Scientist: The target is a bacterial kinase, or possibly one domain of it: MRLEKVQDALKRKKIEYSYTEEDGCGSIDFMFRGVRYHVWEYEDNGWGVEANLRNAGRSEEIEGDYDTILSEEILSWPDMIS

The starting design is a 66-residue minibinder: MRLIRPIAKEDFSGEYHLAALFRDDDGRLIRIEVRITEEEFLYWKALIREKRYTYDMIMNFLEEKQ

Backbone model:
Amino acid sequence: MRLEKVQDALKRKKIEYSYTEEDGCGSIDFMFRGVRYHVWEYEDNGWGVEANLRNAGRSEEIEGDYDTILSEEILSWPDMIS
Amino acid sequence: MRLIRPIAKEDFSGEYHLAALFRDDDGRLIRIEVRITEEEFLYWKALIREKRYTYDMIMNFLEEKQ
Repeated sequence: MRLEKVQDALKRKKIEYSYTEEDGCGSIDFMFRGVRYHVWEYEDNGWGVEANLRNAGRSEEIEGDYDTILSEEILSWPDMIS
Repeated sequence: MRLIRPIAKEDFSGEYHLAALFRDDDGRLIRIEVRITEEEFLYWKALIREKRYTYDMIMNFLEEKQ
């Protein structure tokens, strides 16, 4: 299981998401407030993700502790109030 | 340009996509994503899980779909 902090953050915010893992790389896809988001891991001389959670919804490459970085981003989102 | 990983996915609306991450010669990450049919999704999902794909298979398919 990978992207555990991101998954935990999504669960705490009660956001439904899909998680898949292939060839040791995790991928998360979800919908929040009508916008499609993704976090896709890759290993290429080091670990990184391609994600669109930040950067005004544009795709960006994040290396380093991306699990923590992106989990903190998700936790910063307003609660879903219906 | 080299292939980092392909991803076969279903979005929340029930649409299917094949995406791939590439690294270009300048070191930039490139993401290509195309919409695919359910039949194509099942095919690619199996190949990806079994690691039975090549750069040429992925690139040729993506180029045909664009």

Where do they meet?

Colleague: Mostly on the target's strands, where Trp40 and Tyr42 lie among acidic residues such as Glu22, Asp29, Asp44, Glu50 and Glu61. The binder's three strands supply hydrophobic and basic side chains. All structures and outcomes here are computed predictions, not laboratory measurements.

Scientist: What does asparagine in place of the binder's Asp26 do?

Colleague: Predicted affinity is about the same, so the starting design stays. Neither residue makes a lasting target contact from this loop.

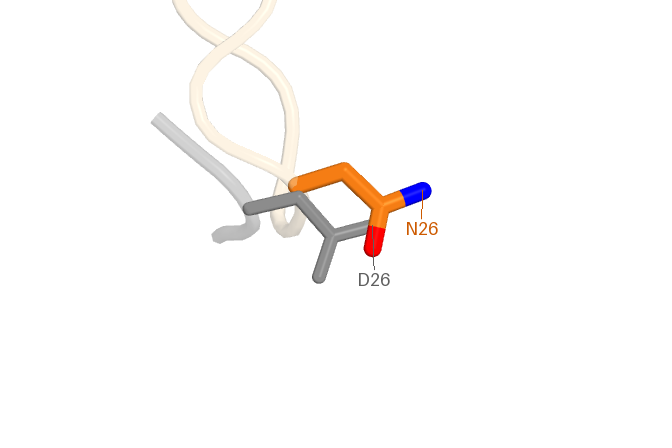
Asparagine in place of Asp26, with no target residue near enough to draw; close-ups show old side chains gray, new ones orange and target residues blue. In every panel, a dashed line is a polar contact in that particular model; the text follows the consensus of the predictions, so the two can differ.

Scientist: And valine in place of both Ile4 and Phe12?

Colleague: Predicted affinity is higher, and this variant becomes the current lead. Val4 keeps the first strand against the target's Tyr42 and Asp44, while Val12, in a loop, adds the target's Tyr17 to the existing Glu16 contact. The smaller side chain may fit better there, but neither change can be credited alone.

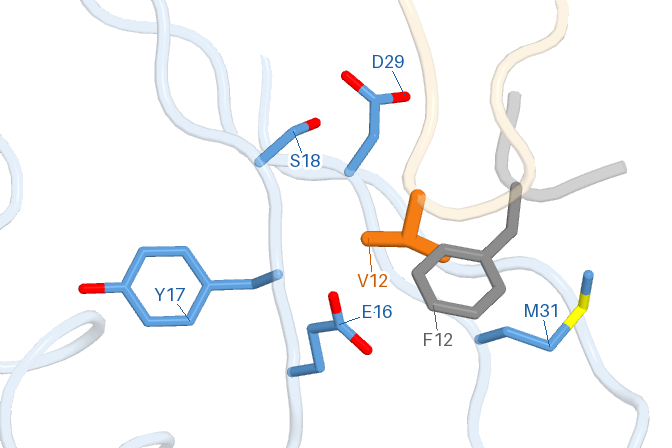
Valine in place of Phe12, with target Glu16, Tyr17, Ser18, Asp29 and Met31.

Scientist: What about tryptophan in place of Arg23, with tyrosine in place of Arg31?

Colleague: That pair is predicted to impair binding. On the second strand, Arg23 forms salt bridges with the target's Asp44 and Glu61; tryptophan still reaches both, but without a charge. Tyr31 keeps arginine's contacts with the target's His38, Trp40 and Glu50. Losing positive charge over an acidic surface is a plausible cause.

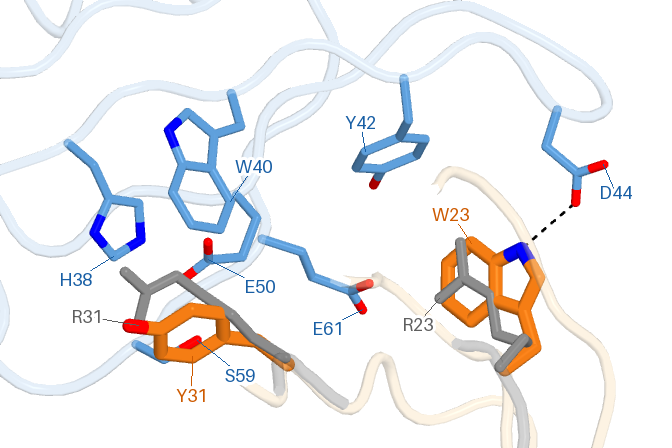
Tryptophan in place of Arg23 and tyrosine in place of Arg31, with target His38, Trp40, Tyr42, Asp44, Glu50, Ser59 and Glu61.

Scientist: Leucine in place of Pro6, with arginine in place of Met59?

Colleague: The variant is level by the score and is not kept. Pro6, in the first strand, only grazes the target's Glu22, and leucine has no persistent contact. Neither does either residue at 59, in the second helix.

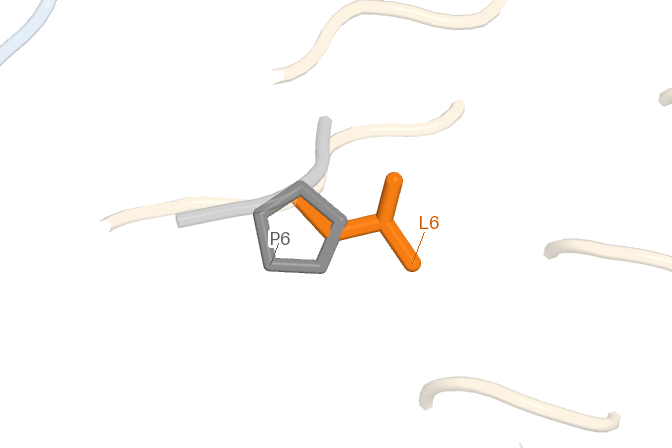
Leucine in place of Pro6, with no target residue in drawing range.

Scientist: How does serine in place of Ile7 fare?

Colleague: Predicted affinity hardly moves, so Ile7 stays. Serine still touches the target's Trp40 and adds a hydrogen bond to its Glu22, perhaps offsetting the smaller hydrophobic surface.

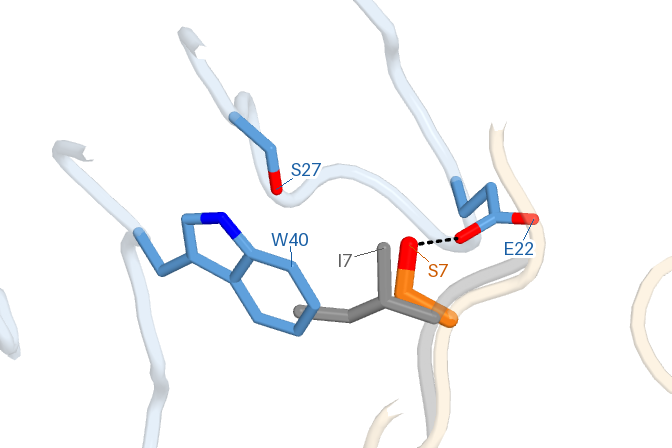
Serine in place of Ile7, with target Glu22, Ser27 and Trp40.

Scientist: Aspartate in place of Ile48?

Colleague: It is inferior by the score. Ile48, in the first helix, brushes the target's Glu22, and aspartate loses that contact. A negative charge near glutamate is probably unwelcome.

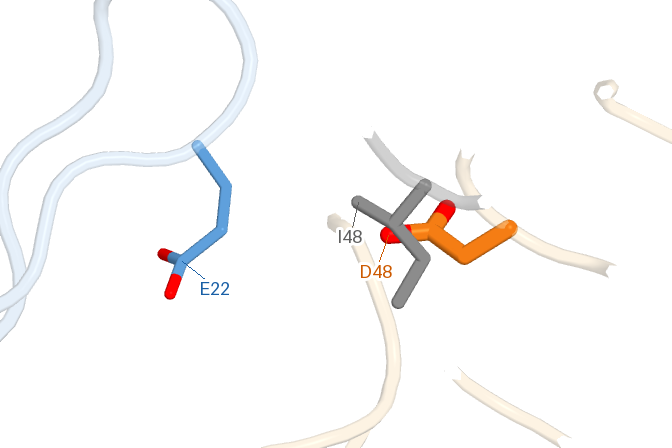
Aspartate in place of Ile48, with target Glu22.

Scientist: And valine in place of Ile48?

Colleague: Predicted binding is essentially unchanged, and the current lead stands. Valine rests against the target's Glu22, suggesting that a smaller side chain is tolerated if it stays nonpolar.

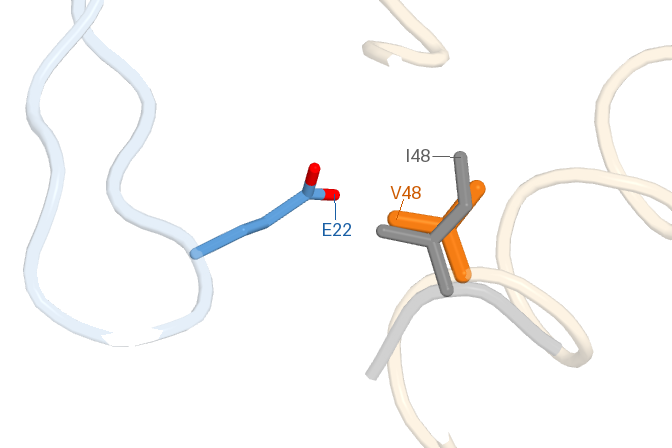
Valine in place of Ile48, with target Glu22.

Scientist: What happens with aspartate in place of Glu33?

Colleague: It ties by the score and is not adopted. Shortening this third-strand residue trades a salt bridge with the target's Arg36 for contact with its Trp40, so that bridge seems dispensable.

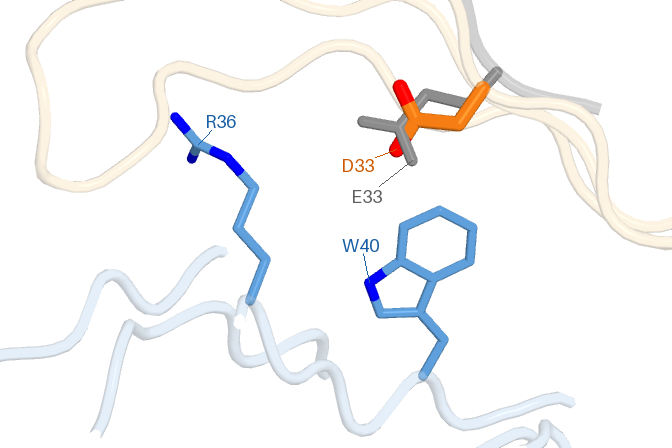
Aspartate in place of Glu33, with target Arg36 and Trp40.

Scientist: Tyrosine in place of Lys9, with arginine in place of Leu29?

Colleague: Predicted affinity is far lower. The binder shifts on the target. Lys9 pairs with the target's Asp29 and lies against its Trp40, whereas tyrosine moves to the target's His38, Arg58 and Ser59. Leu29, on the third strand, covers the target's Tyr42, Glu50 and Glu61; arginine leaves them for a salt bridge with Glu63. Two likely anchors go at once, so their shares are unclear.

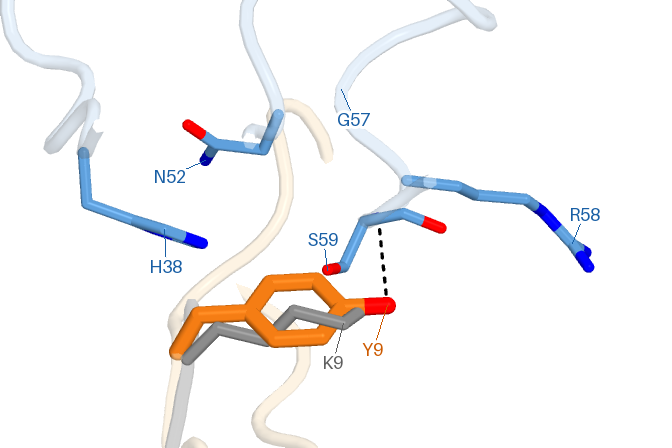
Tyrosine in place of Lys9, with the old binder laid onto the new pose and target His38, Asn52, Gly57, Arg58 and Ser59.

Scientist: Lysine in place of Arg23, with alanine in place of Gly27?

Colleague: This variant is inferior by the score. Lysine keeps the bridge to the target's Asp44 but not Glu61, perhaps because it lacks arginine's broad, forked tip. Alanine also loses glycine's faint contact with that glutamate, so either change could matter.

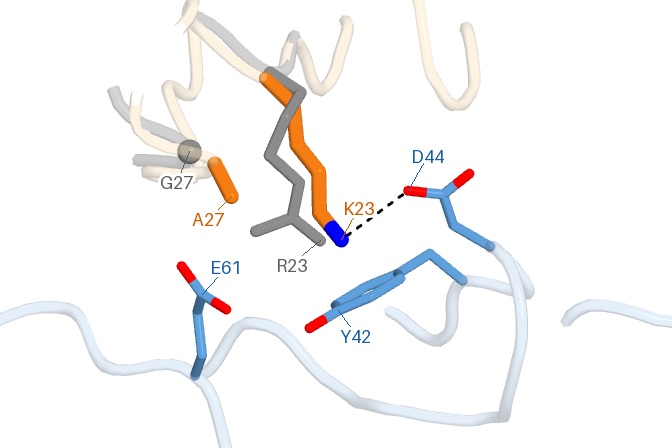
Lysine in place of Arg23 and alanine in place of Gly27, with target Tyr42, Asp44 and Glu61.

Scientist: What about asparagine in place of Ala8?

Colleague: It is predicted to improve binding and joins the current lead. This first-strand position skims the target's Glu22 and now Thr20 too. The binder's Arg5 regains a salt bridge to Glu22, while its Lys45 loses one, and Arg5 drops two hydrogen bonds to the target's backbone. Those trades offer no clear explanation.

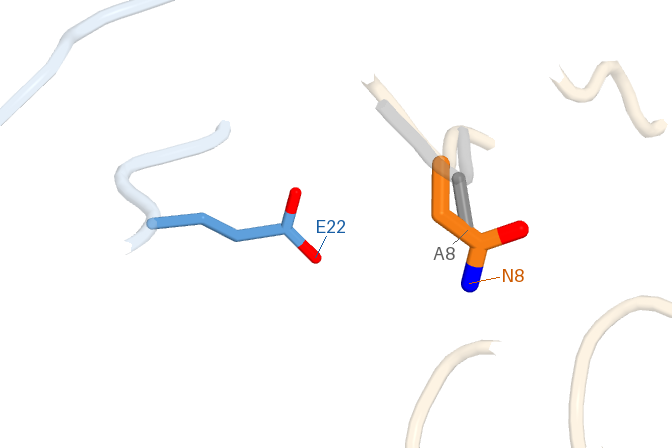
Asparagine in place of Ala8, with target Glu22.

Scientist: Leucine in place of Gly27?

Colleague: Predicted affinity is lower. The light contact with the target's Glu61 disappears, as it does with alanine. Glycine, early in the third strand, may permit a backbone shape that other residues resist.

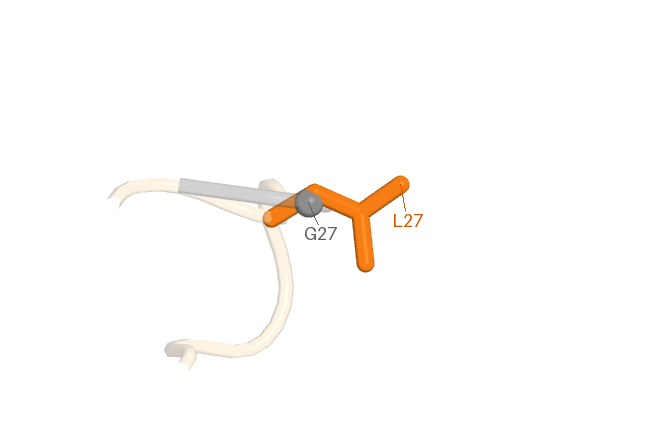
Leucine in place of Gly27, with no target residue near enough to draw.

Scientist: Leucine in place of Ser13?

Colleague: That is superior by the score, and it carries forward. In this background neither loop residue holds a target contact, and the binder's Lys51 loses its bridge to the target's Asp23. The contacts do not account for the gain.

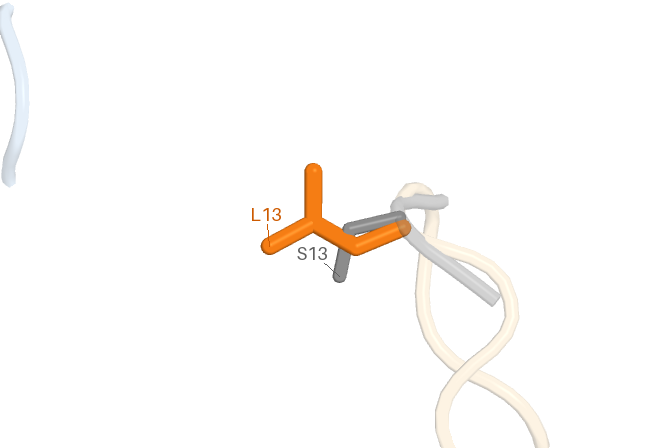
Leucine in place of Ser13, with no target residue in drawing range.

Scientist: Serine in place of Ala19?

Colleague: It is predicted to impair binding severely. Both residues sit on the second strand against the target's Trp40, but with serine the binder's Glu33 loses contact with that ring. A hydroxyl may be costly in such a snug, nonpolar spot.

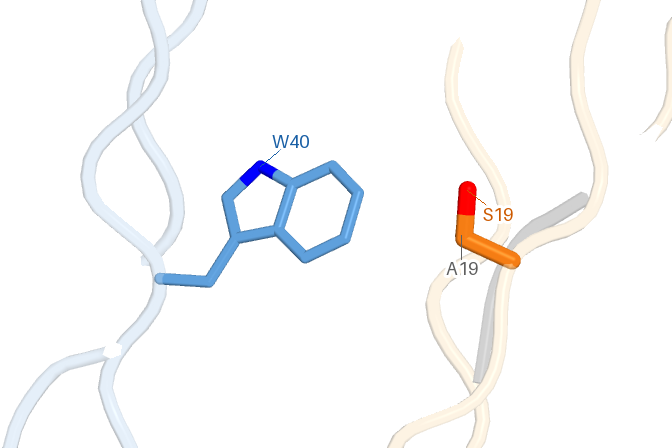
Serine in place of Ala19, with target Trp40.

Scientist: What do leucine in place of Pro6 and arginine in place of Met59 do on the current lead?

Colleague: Here predicted affinity is higher, and both are kept. Leu6 only grazes the target's Glu22, and Arg59 has no lasting contact. However, the binder's Arg5 recovers hydrogen bonds to the backbone of the target's Cys25 and Gly26, and Ile7 meets the target's Ser27. Removing proline might let the strand settle, though neither change is isolated. The same pair is neutral without Asn8 and Leu13, so background appears to matter.

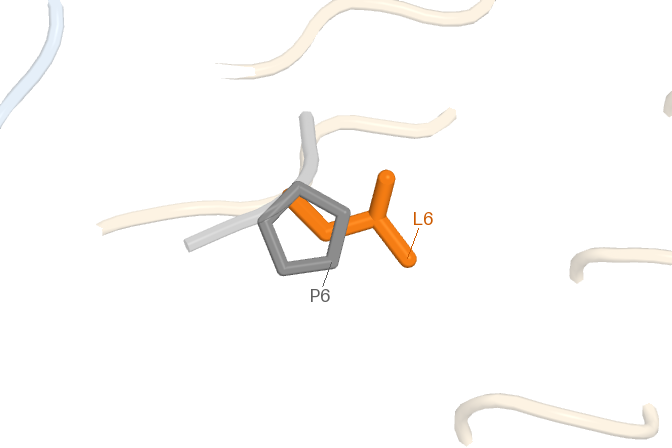
Leucine in place of Pro6, with no target residue close enough to show.

Scientist: Alanine in place of Arg23?

Colleague: Predicted affinity is much lower. Both salt bridges, to the target's Asp44 and Glu61, vanish, leaving a slight touch on Asp44. This single change supports the idea that arginine's charge and reach matter here.

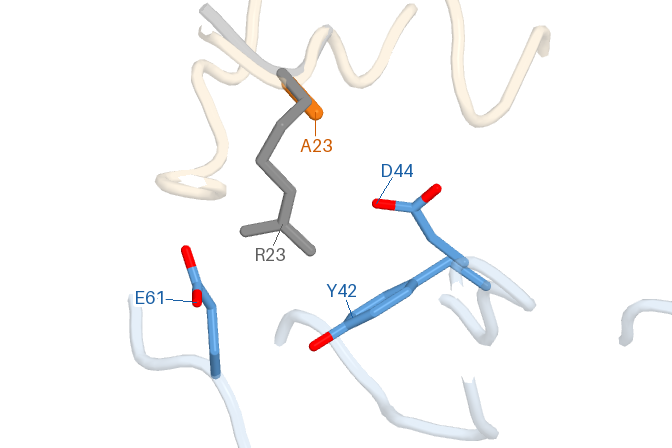
Alanine in place of Arg23, with target Tyr42, Asp44 and Glu61.

Scientist: Aspartate in place of Glu15, with leucine in place of Ala19?

Colleague: The variant is far inferior by the score. The shorter acid loses the second strand's bridge to the target's Arg36. Leucine still meets the target's Trp40, but the binder's Leu21 no longer does, which suggests crowding. Either change could be responsible.

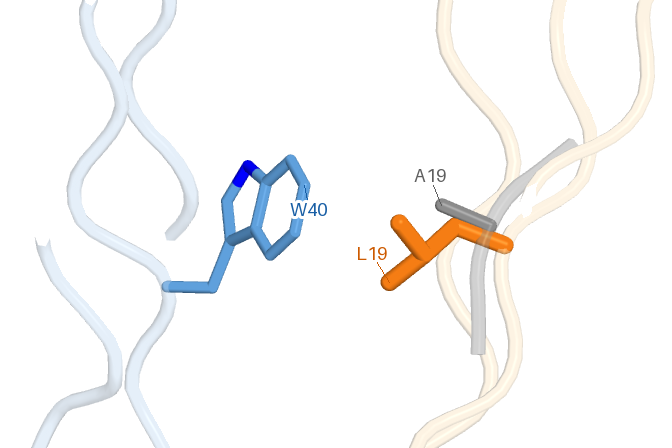
Leucine in place of Ala19, with target Trp40.

Scientist: So which design is best overall?

Colleague: The one with Val4, Leu6, Asn8, Val12, Leu13 and Arg59. Its predicted affinity is far higher than the starting design's, and its interface is modelled with confidence: MRLVRLINKEDVLGEYHLAALFRDDDGRLIRIEVRITEEEFLYWKALIREKRYTYDMIRNFLEEKQ

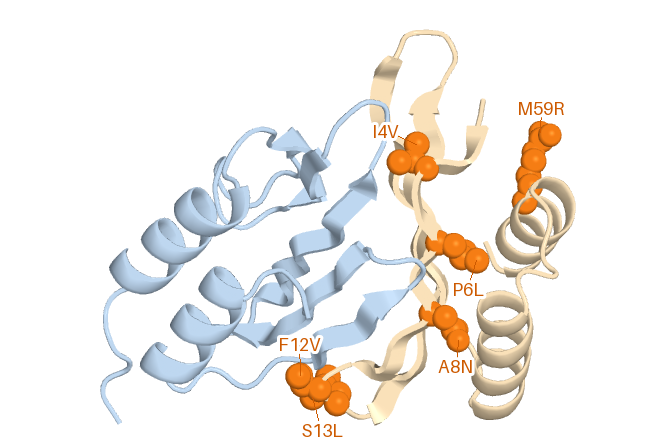
The whole final complex, with the target pale blue, the binder pale orange and side chains that differ from the start as orange spheres.

Scientist: What does this target want from a binder?

Colleague: The predictions favor nonpolar cover for its Trp40 and Tyr42, from the binder's Val4, Ile7, Leu21, Leu29 and a small Ala19. Around that, they favor positive charges facing its acids: most clearly Arg23 between Asp44 and Glu61, with Arg5 at Glu22 and Lys9 at Asp29. The target's Arg36 is met by the binder's Asp11 and Glu15, although evidence for needing them is weaker.

They disfavor replacing the binder's Arg23 or Gly27, an acid at position 48, and a polar or probably a bulky side chain at 19. Replacing Lys9 and Leu29 together is predicted to be very costly. The modelled gains come from changes around the edges that leave the central contacts in place.